# An antibody on the helical face of a VirD4-like protein

The surface under this antibody was largely helical, with a hydrophobic middle and charged residues around the rim. It belonged to the type IV secretory pathway VirD4 components-like protein of Mycobacteroides abscessus. All structures and effects on binding here were computed, so they are plausible guesses rather than measurements.

The target: MTSETPDITAGITDLQSAFSVADTLLSNMTGHDRDDSSYWKAIATIPLAGLLYAVSPAGTGAGIAEARRIAGDREDTAGWLAAADTCNQPLLADALRKLIEYNPRQRASVQLIIQSALQ

The starting antibody Fv: VH: QVQLVQSGAEVKKPGSSVKVSCKASGYFFLIFRISWVRQAPGQGLEYLGIIRPVNSYTNYNEKFKGRVTITADKSTSTAYMELSSLRSEDTAVYYCARNLQELVSSPLGGDVWGQGTMVTVSS VL: DVVMTQSPLSLPVTLGQPASISCRSSQSLLDSDGFTELYWFQQRPGQSPRRLIYEISKRDSGVPDRFSGSGSGTDFTLKISRVEAEDVGVYYCMQELRAIQTFGQGTKLEIK

Folding the sequences together gives this model.
């Protein structure tokens, strides 16, 4: 992979751009067209936007690779909470914290969607 | 200031359709859902359906499935409810309401309802 | 689909006295694998509905503490500890399961 592949988080500067990138990633998922999938995609949009914002230039600047690392470990909440702590958008920070506080089944459904969208 | 402002009252004939608008302002339209609820004169509240503007996911009360269509226009922050094949029993005040999304719990997410739109169906 | 049944449907109350409104769901709201919310709404005469209670027992901002919600499973209750004249109106419970909302029939509270 070349370093010239754009980091999709590079254009994130505000709430609207974070949502736009999250929507793009969720819309590009294949094989997830069932009604249940659309429901979980809709719920996943806000925490995905929060994660992307937190690693974007508006946040830490660590980029999409860090978002993938955080999303890849559903049992380790430290990365998610660190993302919430660095997010200066209160609504997004709240969504990241609330995701971690969900019951395990609901959390797993949302996290699976986020992990898949970040592929 | 957070508001939902609905279109004006309508008088319709049986068999026609009505489309009611609900313009949101004062908040980020995509982070909340918009539901539609009606109230016939002297009656209780009846849920019609809900939309998530972020991806247009909708869910409808089965009683109205096939007659109700709910849409949202992200560029104008406006939700719409269309009810077709109108009957006299569809005479009601139609409300839109902002609903908390499952992963948004916010002091800014307080309860917001439109002012209501009276739809009268008469021959 | 979940059916919400309120009782009583009409509730005349003497000013200053307590009031209690029951709401029963046709299936348990505790065991859902989705998001389940139980709400109470107030509708004063001539006004749009107003949310009073969310998540069974949490009061919305600006709701007086004389209003309280409780319950679990299939049985839920809204209590008003001391009814005031401004409490006249119709009260609705509502549940939501995976975006599907259902209202109770409403309870009309009137001052005797």
């Amino acid at each position: 992979m070349t370093s010239e592949t754009p980091d999709i988080t590079a254009g994130i500067t505000d709430l609207q751009s974070a949502f736009s990138v999250a929507d793009t990633l969720l819309s590009n998922m294949t094989g997830h067209d069932r009604d249940d999938s659309s429901y979980w995609k809709a719920i996943a949009t806000i925490p995905l936007a929060g994660l992307l914002y937190a690693v974007s230039p508006a946040g830490t600047g660590a980029g999409i690779a860090e978002a993938r690392r955080i999303a890849g470990d559903r049992e380790d909440t430290a990365g998610w909470l660190a993302a919430a702590d660095t997010c200066n958008q209160p609504l997004l920070a709240d969504a990241l914290r609330k995701l971690i506080e969900y019951n395990p089944r609901q959390r797993a459904s949302v996290q699976l969607i986020i992990q898949s969208a970040l592929q | 200031q957070v508001q939902l402002v609905q279109s004006g009252a309508e008088v319709k004939k049986p068999g026609s359709s009505v489309k009611v608008s609900c313009k949101a302002s004062g908040y980020f339209f995509l982070i909340f859902r918009i539901s539609w609820v009606r109230q016939a004169p002297g009656q209780g509240l009846e849920y019609l359906g809900i939309i998530r503007p972020v991806n247009s996911y909708t869910n409808y009360n089965e009683k109205f499935k096939g007659r109700v269509t709910i849409t949202a226009d992200k560029s104008t922050s406006t939700a719409y409810m269309e009810l077709s094949s109108l009957r006299s029993e569809d005479t009601a005040v139609y409300y839109c309401a902002r609903n908390l999304q499952e992963l948004v719990s916010s002091p800014l997410g307080g309860d917001v309802w439109g002012q209501g739109t009276m739809v009268t169906v008469s021959s | 689909d979940v059916v919400m049944t309120q009782s009583p449907l009409s509730l005349p109350v003497t000013l200053g006295q307590p009031a209690s409104i029951s709401c029963r769901s046709s299936q348990s709201l505790l065991d859902s694998d989705g998001f389940t919310e139980l709400y109470w709404f107030q509708q004063r005469p001539g006004q749009s509905p107003r949310r009073l209670i969310y998540e069974i027992s949490k009061r919305d901002s600006g709701v007086p503490d004389r209003f309280s919600g409780s319950g679990s499973g299939t049985d839920f209750t809204l209590k008003i500890s001391r009814v005031e004249a401004e409490d006249v109106g119709v009260y609705y419970c509502m549940q939501e399961l995976r975006a599907i909302q259902t209202f109770g029939q409403g309870t009309k509270l009137e001052i005797k």

H: and L: mark the antibody's heavy and light chains, each numbered sequentially, and residues without a prefix are the target's. Each trial made swaps in the parent sequence, meaning the best design so far.

## CDR-H2 and the CDR3 loops

The first trial swapped H:Arg52 to Lys and H:Ser105 to Thr. The arginine had rested on Ala42, and the serine's backbone had hydrogen-bonded to Asp94. Against the parent sequence, the variant lost heavily on predicted affinity. No reliable pose emerged to show which of these conservative-looking swaps was responsible.

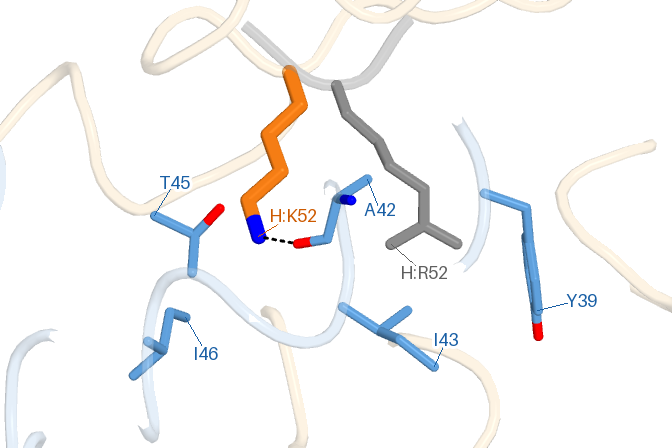
H:Arg52 (gray) to Lys (orange), with target residues in blue, including Tyr39, Ala42 and Ile43. In every panel, a dashed line is a polar contact in that particular model; the text follows the consensus of the predictions, so the two can differ.

Next came H:Leu103 to Phe and L:Ala99 to Phe. The leucine had sat in a pocket formed by Ile43, Pro47, Lys98, Leu99, Tyr102 and Val110, while the alanine had grazed Tyr39. Modelled affinity rose, and both swaps were kept. H:Phe103 held the same neighbours and added Ala95, including a hydrogen bond between backbones, and L:Phe99 covered Tyr39, Ala42 and Ile43. Either ring may have helped by burying more hydrophobic surface.

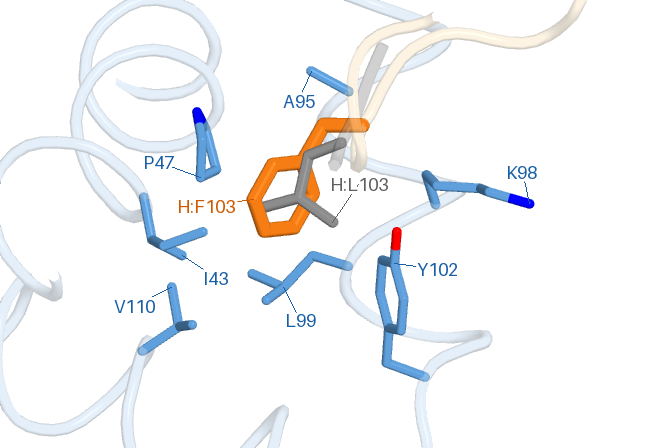
H:Leu103 to Phe, among target residues including Ile43, Ala95 and Tyr102.

Then H:Ser105, with its backbone bond to Asp94, was swapped to Tyr. Predicted affinity went down sharply. The antibody could not be placed with confidence, perhaps because the bulky ring did not fit beside Asp94 in the existing orientation.

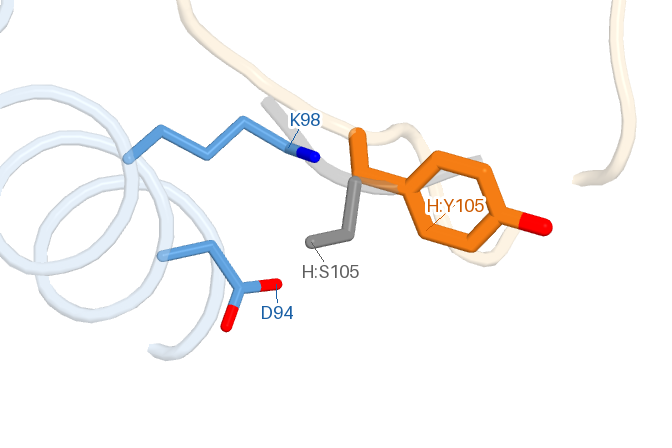
H:Ser105 to Tyr, beside the target's Asp94 and Lys98.

The fourth trial swapped H:Arg52 to Phe. The arginine had touched Ala42 and hydrogen-bonded to its backbone. The swap appeared to boost computed binding and was carried forward. The ring lay on both Ala42 and Ile43, suggesting that this nonpolar patch preferred a hydrophobic partner to a charged one.

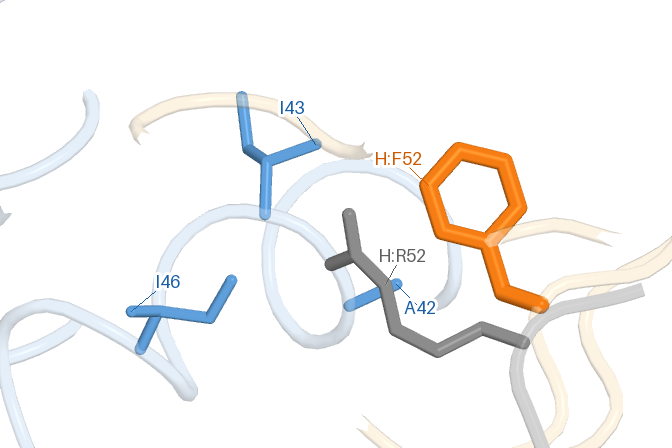
H:Arg52 to Phe, with the target's Ala42, Ile43 and Ile46.

## CDR-L1 and its heavy-chain partners

H:Val104 to Trp was paired with L:Phe35 to Val. The valine had only brushed Ile46 and Leu91, whereas the phenylalanine had contacted Tyr39, Trp40, Ile43, Tyr102 and Gln106. The variant tied on predicted affinity, and the parent sequence stayed. H:Trp104 reached the pocket residues, but H:Phe103 lost Pro47 and Ala95, and L:Val35 made no lasting contact. Gains and losses probably cancelled.

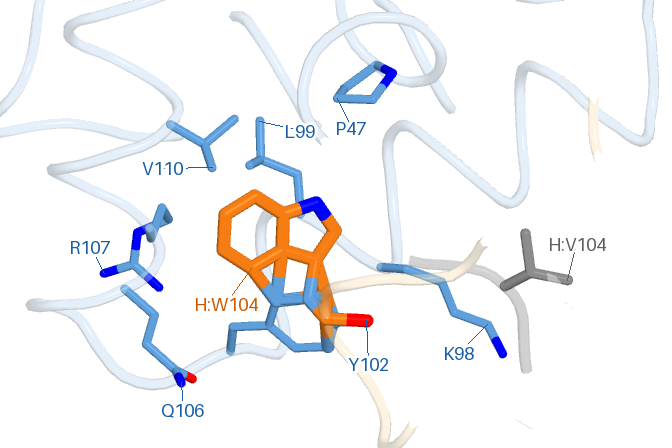
H:Val104 to Trp, with the old binder overlaid on the new pose, near the target's Lys98, Leu99 and Tyr102.

The sixth trial combined H:Ser105 to Tyr with L:Phe35 to Met, changing the partner of Asp94 and that same light-chain ring. Expected affinity stayed level, and neither swap was kept. The pose shifted, with H:Tyr105 on Tyr102, L:Met35 lacking a steady partner, and H:Phe103 off Ile43 and Leu99. That shift may explain why the tyrosine was tolerated this time.

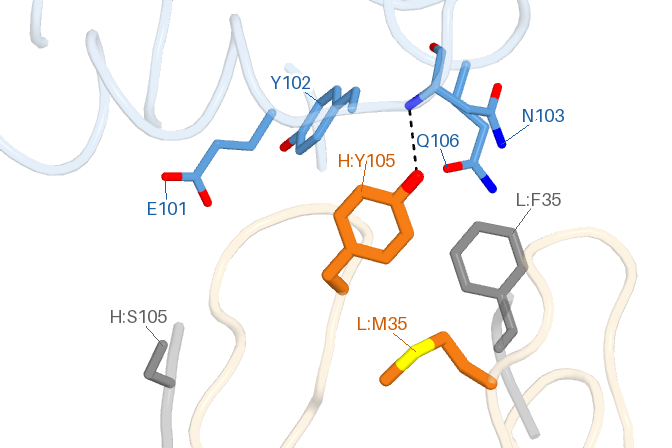
H:Ser105 to Tyr and L:Phe35 to Met, with the old binder overlaid on the new pose, near the target's Tyr102 and Gln106.

H:Tyr57 to Phe came with L:Asp33 to Glu. The tyrosine had lain on Ser38 and Tyr39, and the aspartate's backbone had bonded to Gln106. Predicted affinity stayed about the same, so the parent sequence remained. H:Phe57 kept both neighbours, suggesting the hydroxyl mattered little, and L:Glu33 touched Asn103.

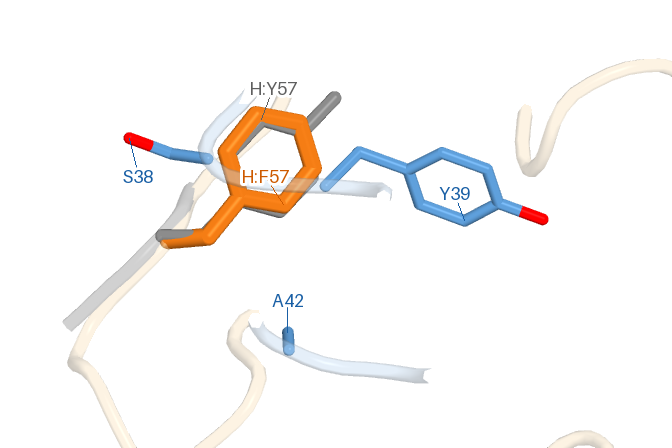
H:Tyr57 to Phe, with the target's Ser38, Tyr39 and Ala42.

The next swaps were H:Ser56 to Gly and L:Ser32 to Asp. Neither serine had touched the target consistently. Together they appeared to improve modelled binding, and both were adopted. L:Asp32 formed a salt bridge with Arg105, while H:Gly56 still had no steady contact. Charge pairing was a plausible cause, though glycine could also have relaxed its loop.

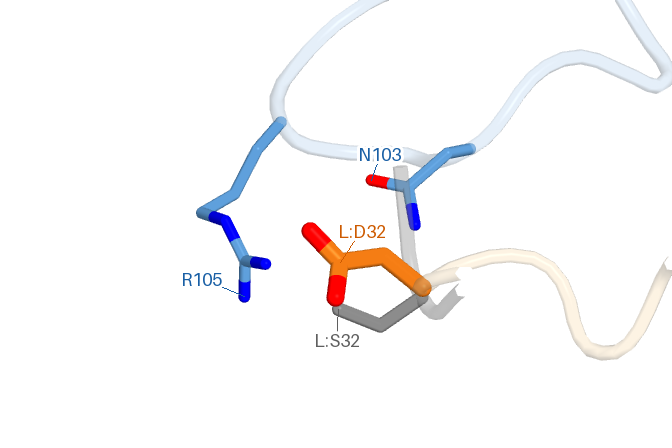
L:Ser32 to Asp, with the target's Asn103 and Arg105.

## The central pocket and the Phe19 patch

The ninth trial swapped H:Glu102 to Ser and H:Phe103 to Trp. The glutamate had touched Ile43 and hydrogen-bonded to Tyr102, and the phenylalanine had occupied the pocket. The variant lost to the parent sequence on predicted affinity. H:Trp103 retained the pocket contacts, but H:Ser102 merely skimmed Lys98 and Tyr102. Either reduced packing by the serine or crowding by the larger ring could have been the cost.

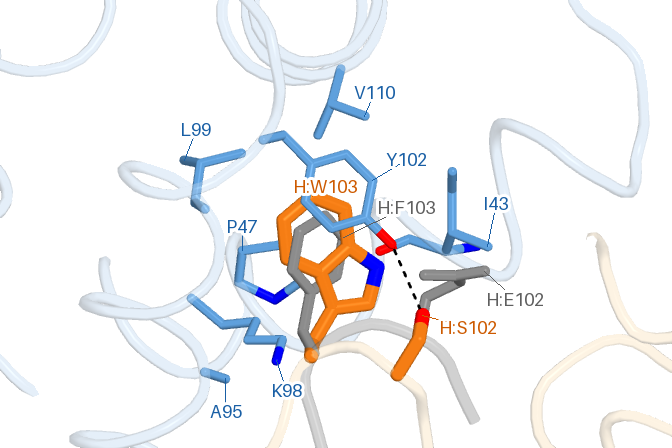
H:Phe103 to Trp and H:Glu102 to Ser, among target residues including Ile43, Lys98 and Tyr102.

Then came H:Phe28 to Tyr, H:Phe52 to Leu and H:Glu102 to Pro. H:Phe28 had covered Leu15, Gln16 and Phe19; H:Phe52 had covered Tyr39, Ala42 and Ile43; and the glutamate had met Ile43 and Tyr102. Computed affinity rose, and all three were kept. H:Tyr28 retained Leu15 and Phe19, H:Leu52 retained Ala42, and H:Pro102 retained Ile43. These narrower contacts did not explain the gain, but new hydrogen bonds joined H:Asn55 to Thr45 and the H:Phe103 backbone to Tyr102. Proline may also have stiffened CDR-H3.

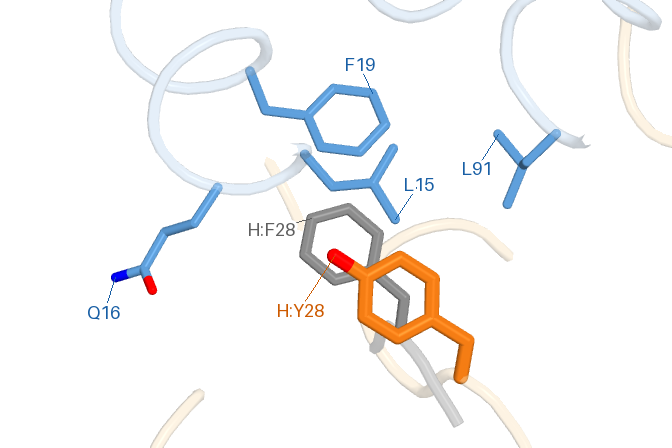
H:Phe28 to Tyr, with the target's Leu15, Gln16, Phe19 and Leu91.

Another trial combined H:Tyr28 to Ile, H:Ile31 to Val and L:Phe99 to Ala. The tyrosine had touched Leu15 and Phe19; the isoleucine, Phe19, Ile46 and Leu91; and the phenylalanine, Tyr39, Ala42 and Ile43. Predicted affinity went down steeply, leaving no trustworthy pose. Every swap shrank a side chain, so probably too much hydrophobic packing vanished at once.

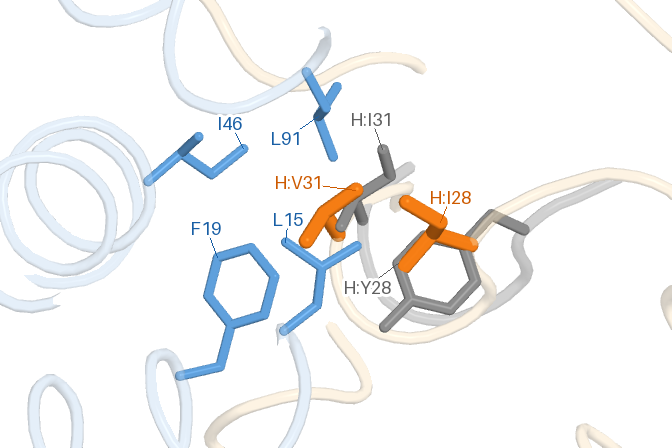
H:Ile31 to Val and H:Tyr28 to Ile, with the target's Leu15, Phe19, Ile46 and Leu91.

## Around Thr45 and the charged rim

The twelfth trial swapped H:Val54 to Leu, H:Val104 to Lys and L:Arg98 to Met. H:Val54 had leaned on Phe19, and H:Val104 had grazed Ile46, Asp94 and Lys98. The arginine had paired with Asp36 while lying against Tyr39 and Trp40. The combination appeared to compromise modelled binding severely. Without a dependable pose, a lost salt bridge and a positive charge placed near Lys98 were only suspects.

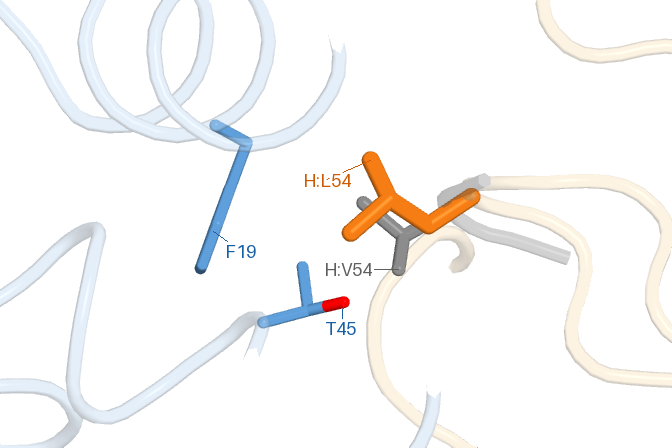
H:Val54 to Leu, with the target's Phe19 and Thr45.

H:Asn55 to Thr was tried alone. The asparagine had touched Asp23 and hydrogen-bonded to Thr45. The variant tied with the parent sequence on expected affinity and was set aside. Threonine rested against Thr45 without the bond, which suggested that the bond was dispensable.

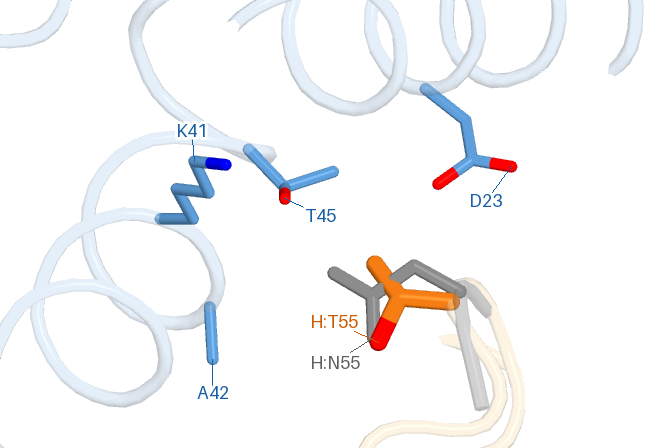
H:Asn55 to Thr, with the target's Asp23, Lys41, Ala42 and Thr45.

Next were H:Gln101 to Thr and H:Ser105 to Lys. The glutamine had lain on Ile46, and the serine had held Asp94 through both backbone and side chain. Computed affinity fell a long way. Both replacements made only glancing contact with those partners. Lysine offered Asp94 an opposite charge but formed no salt bridge, so close hydrogen bonding may have mattered more than charge.

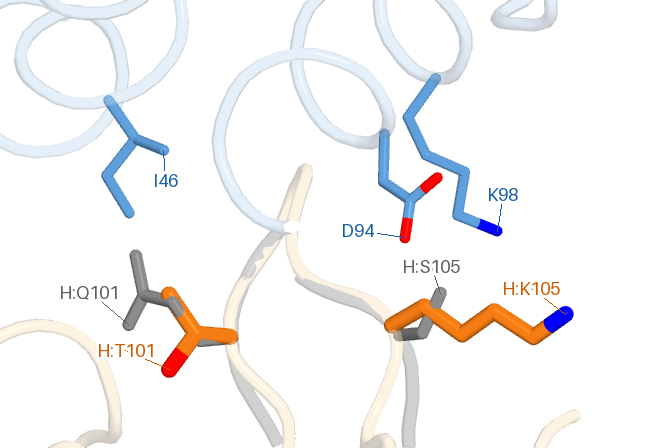
H:Ser105 to Lys and H:Gln101 to Thr, with the target's Ile46, Asp94 and Lys98.

H:Tyr57, by then resting on Lys41 and Ala42, was swapped to Trp. Predicted affinity went down sharply, and no convincing pose was found. Since phenylalanine had been tolerated earlier, the double ring was probably too large for this site.

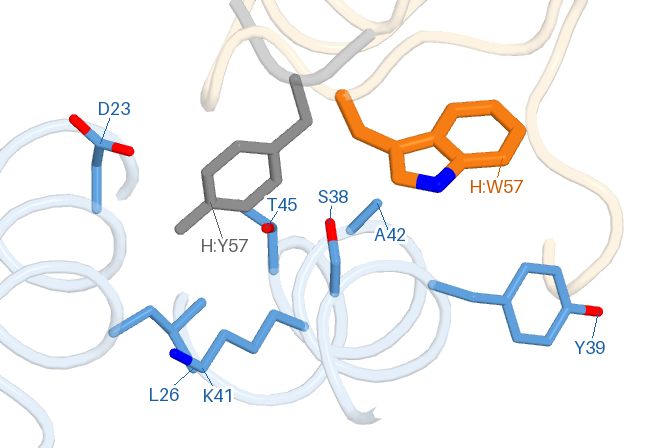
H:Tyr57 to Trp, among target residues including Ser38, Lys41 and Ala42.

## The light chain at Tyr39 and Gln106

L:Asp33 to Ser accompanied L:Arg98 to Lys. The aspartate had hydrogen-bonded to Ser109, and the arginine had engaged Asp36, Tyr39 and Trp40. The pair appeared to weaken modelled binding greatly. L:Ser33 touched Gln106, while L:Lys98 lost the salt bridge and scarcely reached Tyr39. Arginine's reach and flat guanidinium group may have mattered, although neither swap was tested alone.

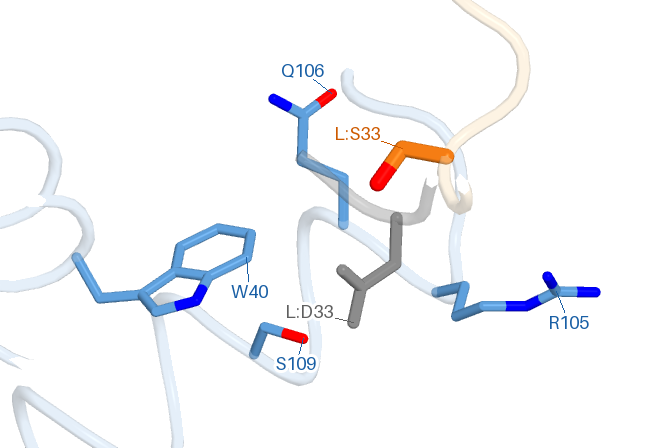
L:Asp33 to Ser, with the target's Trp40, Arg105, Gln106 and Ser109.

The seventeenth trial swapped H:Gly109 to Pro, L:Phe35 to Asn and L:Phe99 to Ala. The glycine had made no steady contact. L:Phe35 had touched Trp40, Ile43, Tyr102, Gln106 and Val110, with its backbone bonded to Tyr39, and L:Phe99 had covered Tyr39, Ala42 and Ile43. The variant lost to the parent sequence on predicted affinity. L:Asn35 made only a hydrogen bond to Gln106, L:Ala99 kept only Tyr39, and H:Phe103 lost part of its grip. Removing the rings likely hurt, though proline could have distorted CDR-H3.

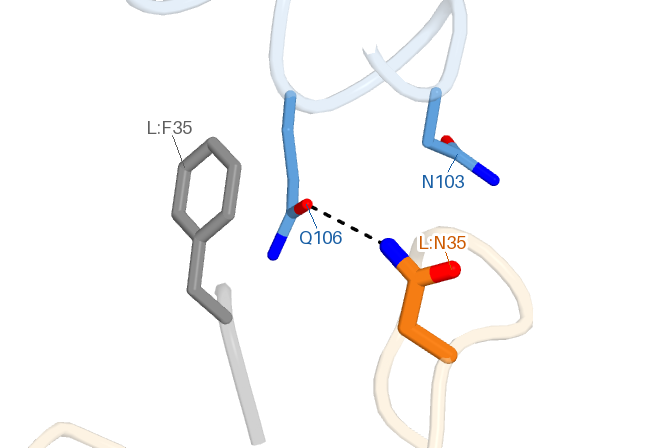
L:Phe35 to Asn, with the old binder overlaid on the new pose, near the target's Asn103 and Gln106.

## The whole interface

The best design came from the tenth trial and was predicted to bind far better than the start. It carried H:Tyr28, H:Leu52, H:Gly56, H:Pro102, H:Phe103, L:Asp32 and L:Phe99, and its interface was modelled with confidence.

Its sequence: VH: QVQLVQSGAEVKKPGSSVKVSCKASGYYFLIFRISWVRQAPGQGLEYLGIILPVNGYTNYNEKFKGRVTITADKSTSTAYMELSSLRSEDTAVYYCARNLQPFVSSPLGGDVWGQGTMVTVSS VL: DVVMTQSPLSLPVTLGQPASISCRSSQSLLDDDGFTELYWFQQRPGQSPRRLIYEISKRDSGVPDRFSGSGSGTDFTLKISRVEAEDVGVYYCMQELRFIQTFGQGTKLEIK

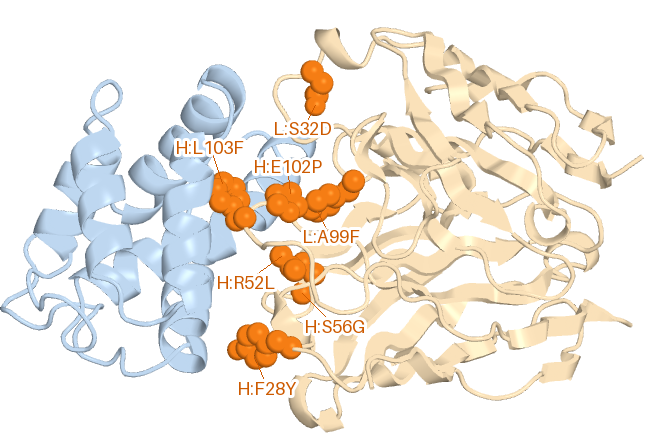
The final complex, with the target pale blue, the binder pale orange and side chains changed from the start as orange spheres.

So what did this target want? The predictions favored a hydrophobic centre, with H:Phe103 in the pocket between Ile43 and Tyr102, and L:Phe99 and L:Phe35 alongside, although L:Phe35 could be replaced when the interface rearranged. They favored a nonpolar residue such as H:Leu52 over Ala42, with H:Tyr28, H:Ile31 and H:Val54 covering Phe19.

At the rim, they favored a small hydrogen-bonding residue, H:Ser105, against Asp94, and a long cation, L:Arg98, against Asp36. An acid near Arg105 may have helped, though that salt bridge was not among the final contacts.

The clearest things to avoid were tryptophan in place of H:Tyr57 and tyrosine as a lone swap at H:Ser105. Combined swaps also argued, less directly, against replacing L:Arg98 or trimming several hydrophobic side chains together.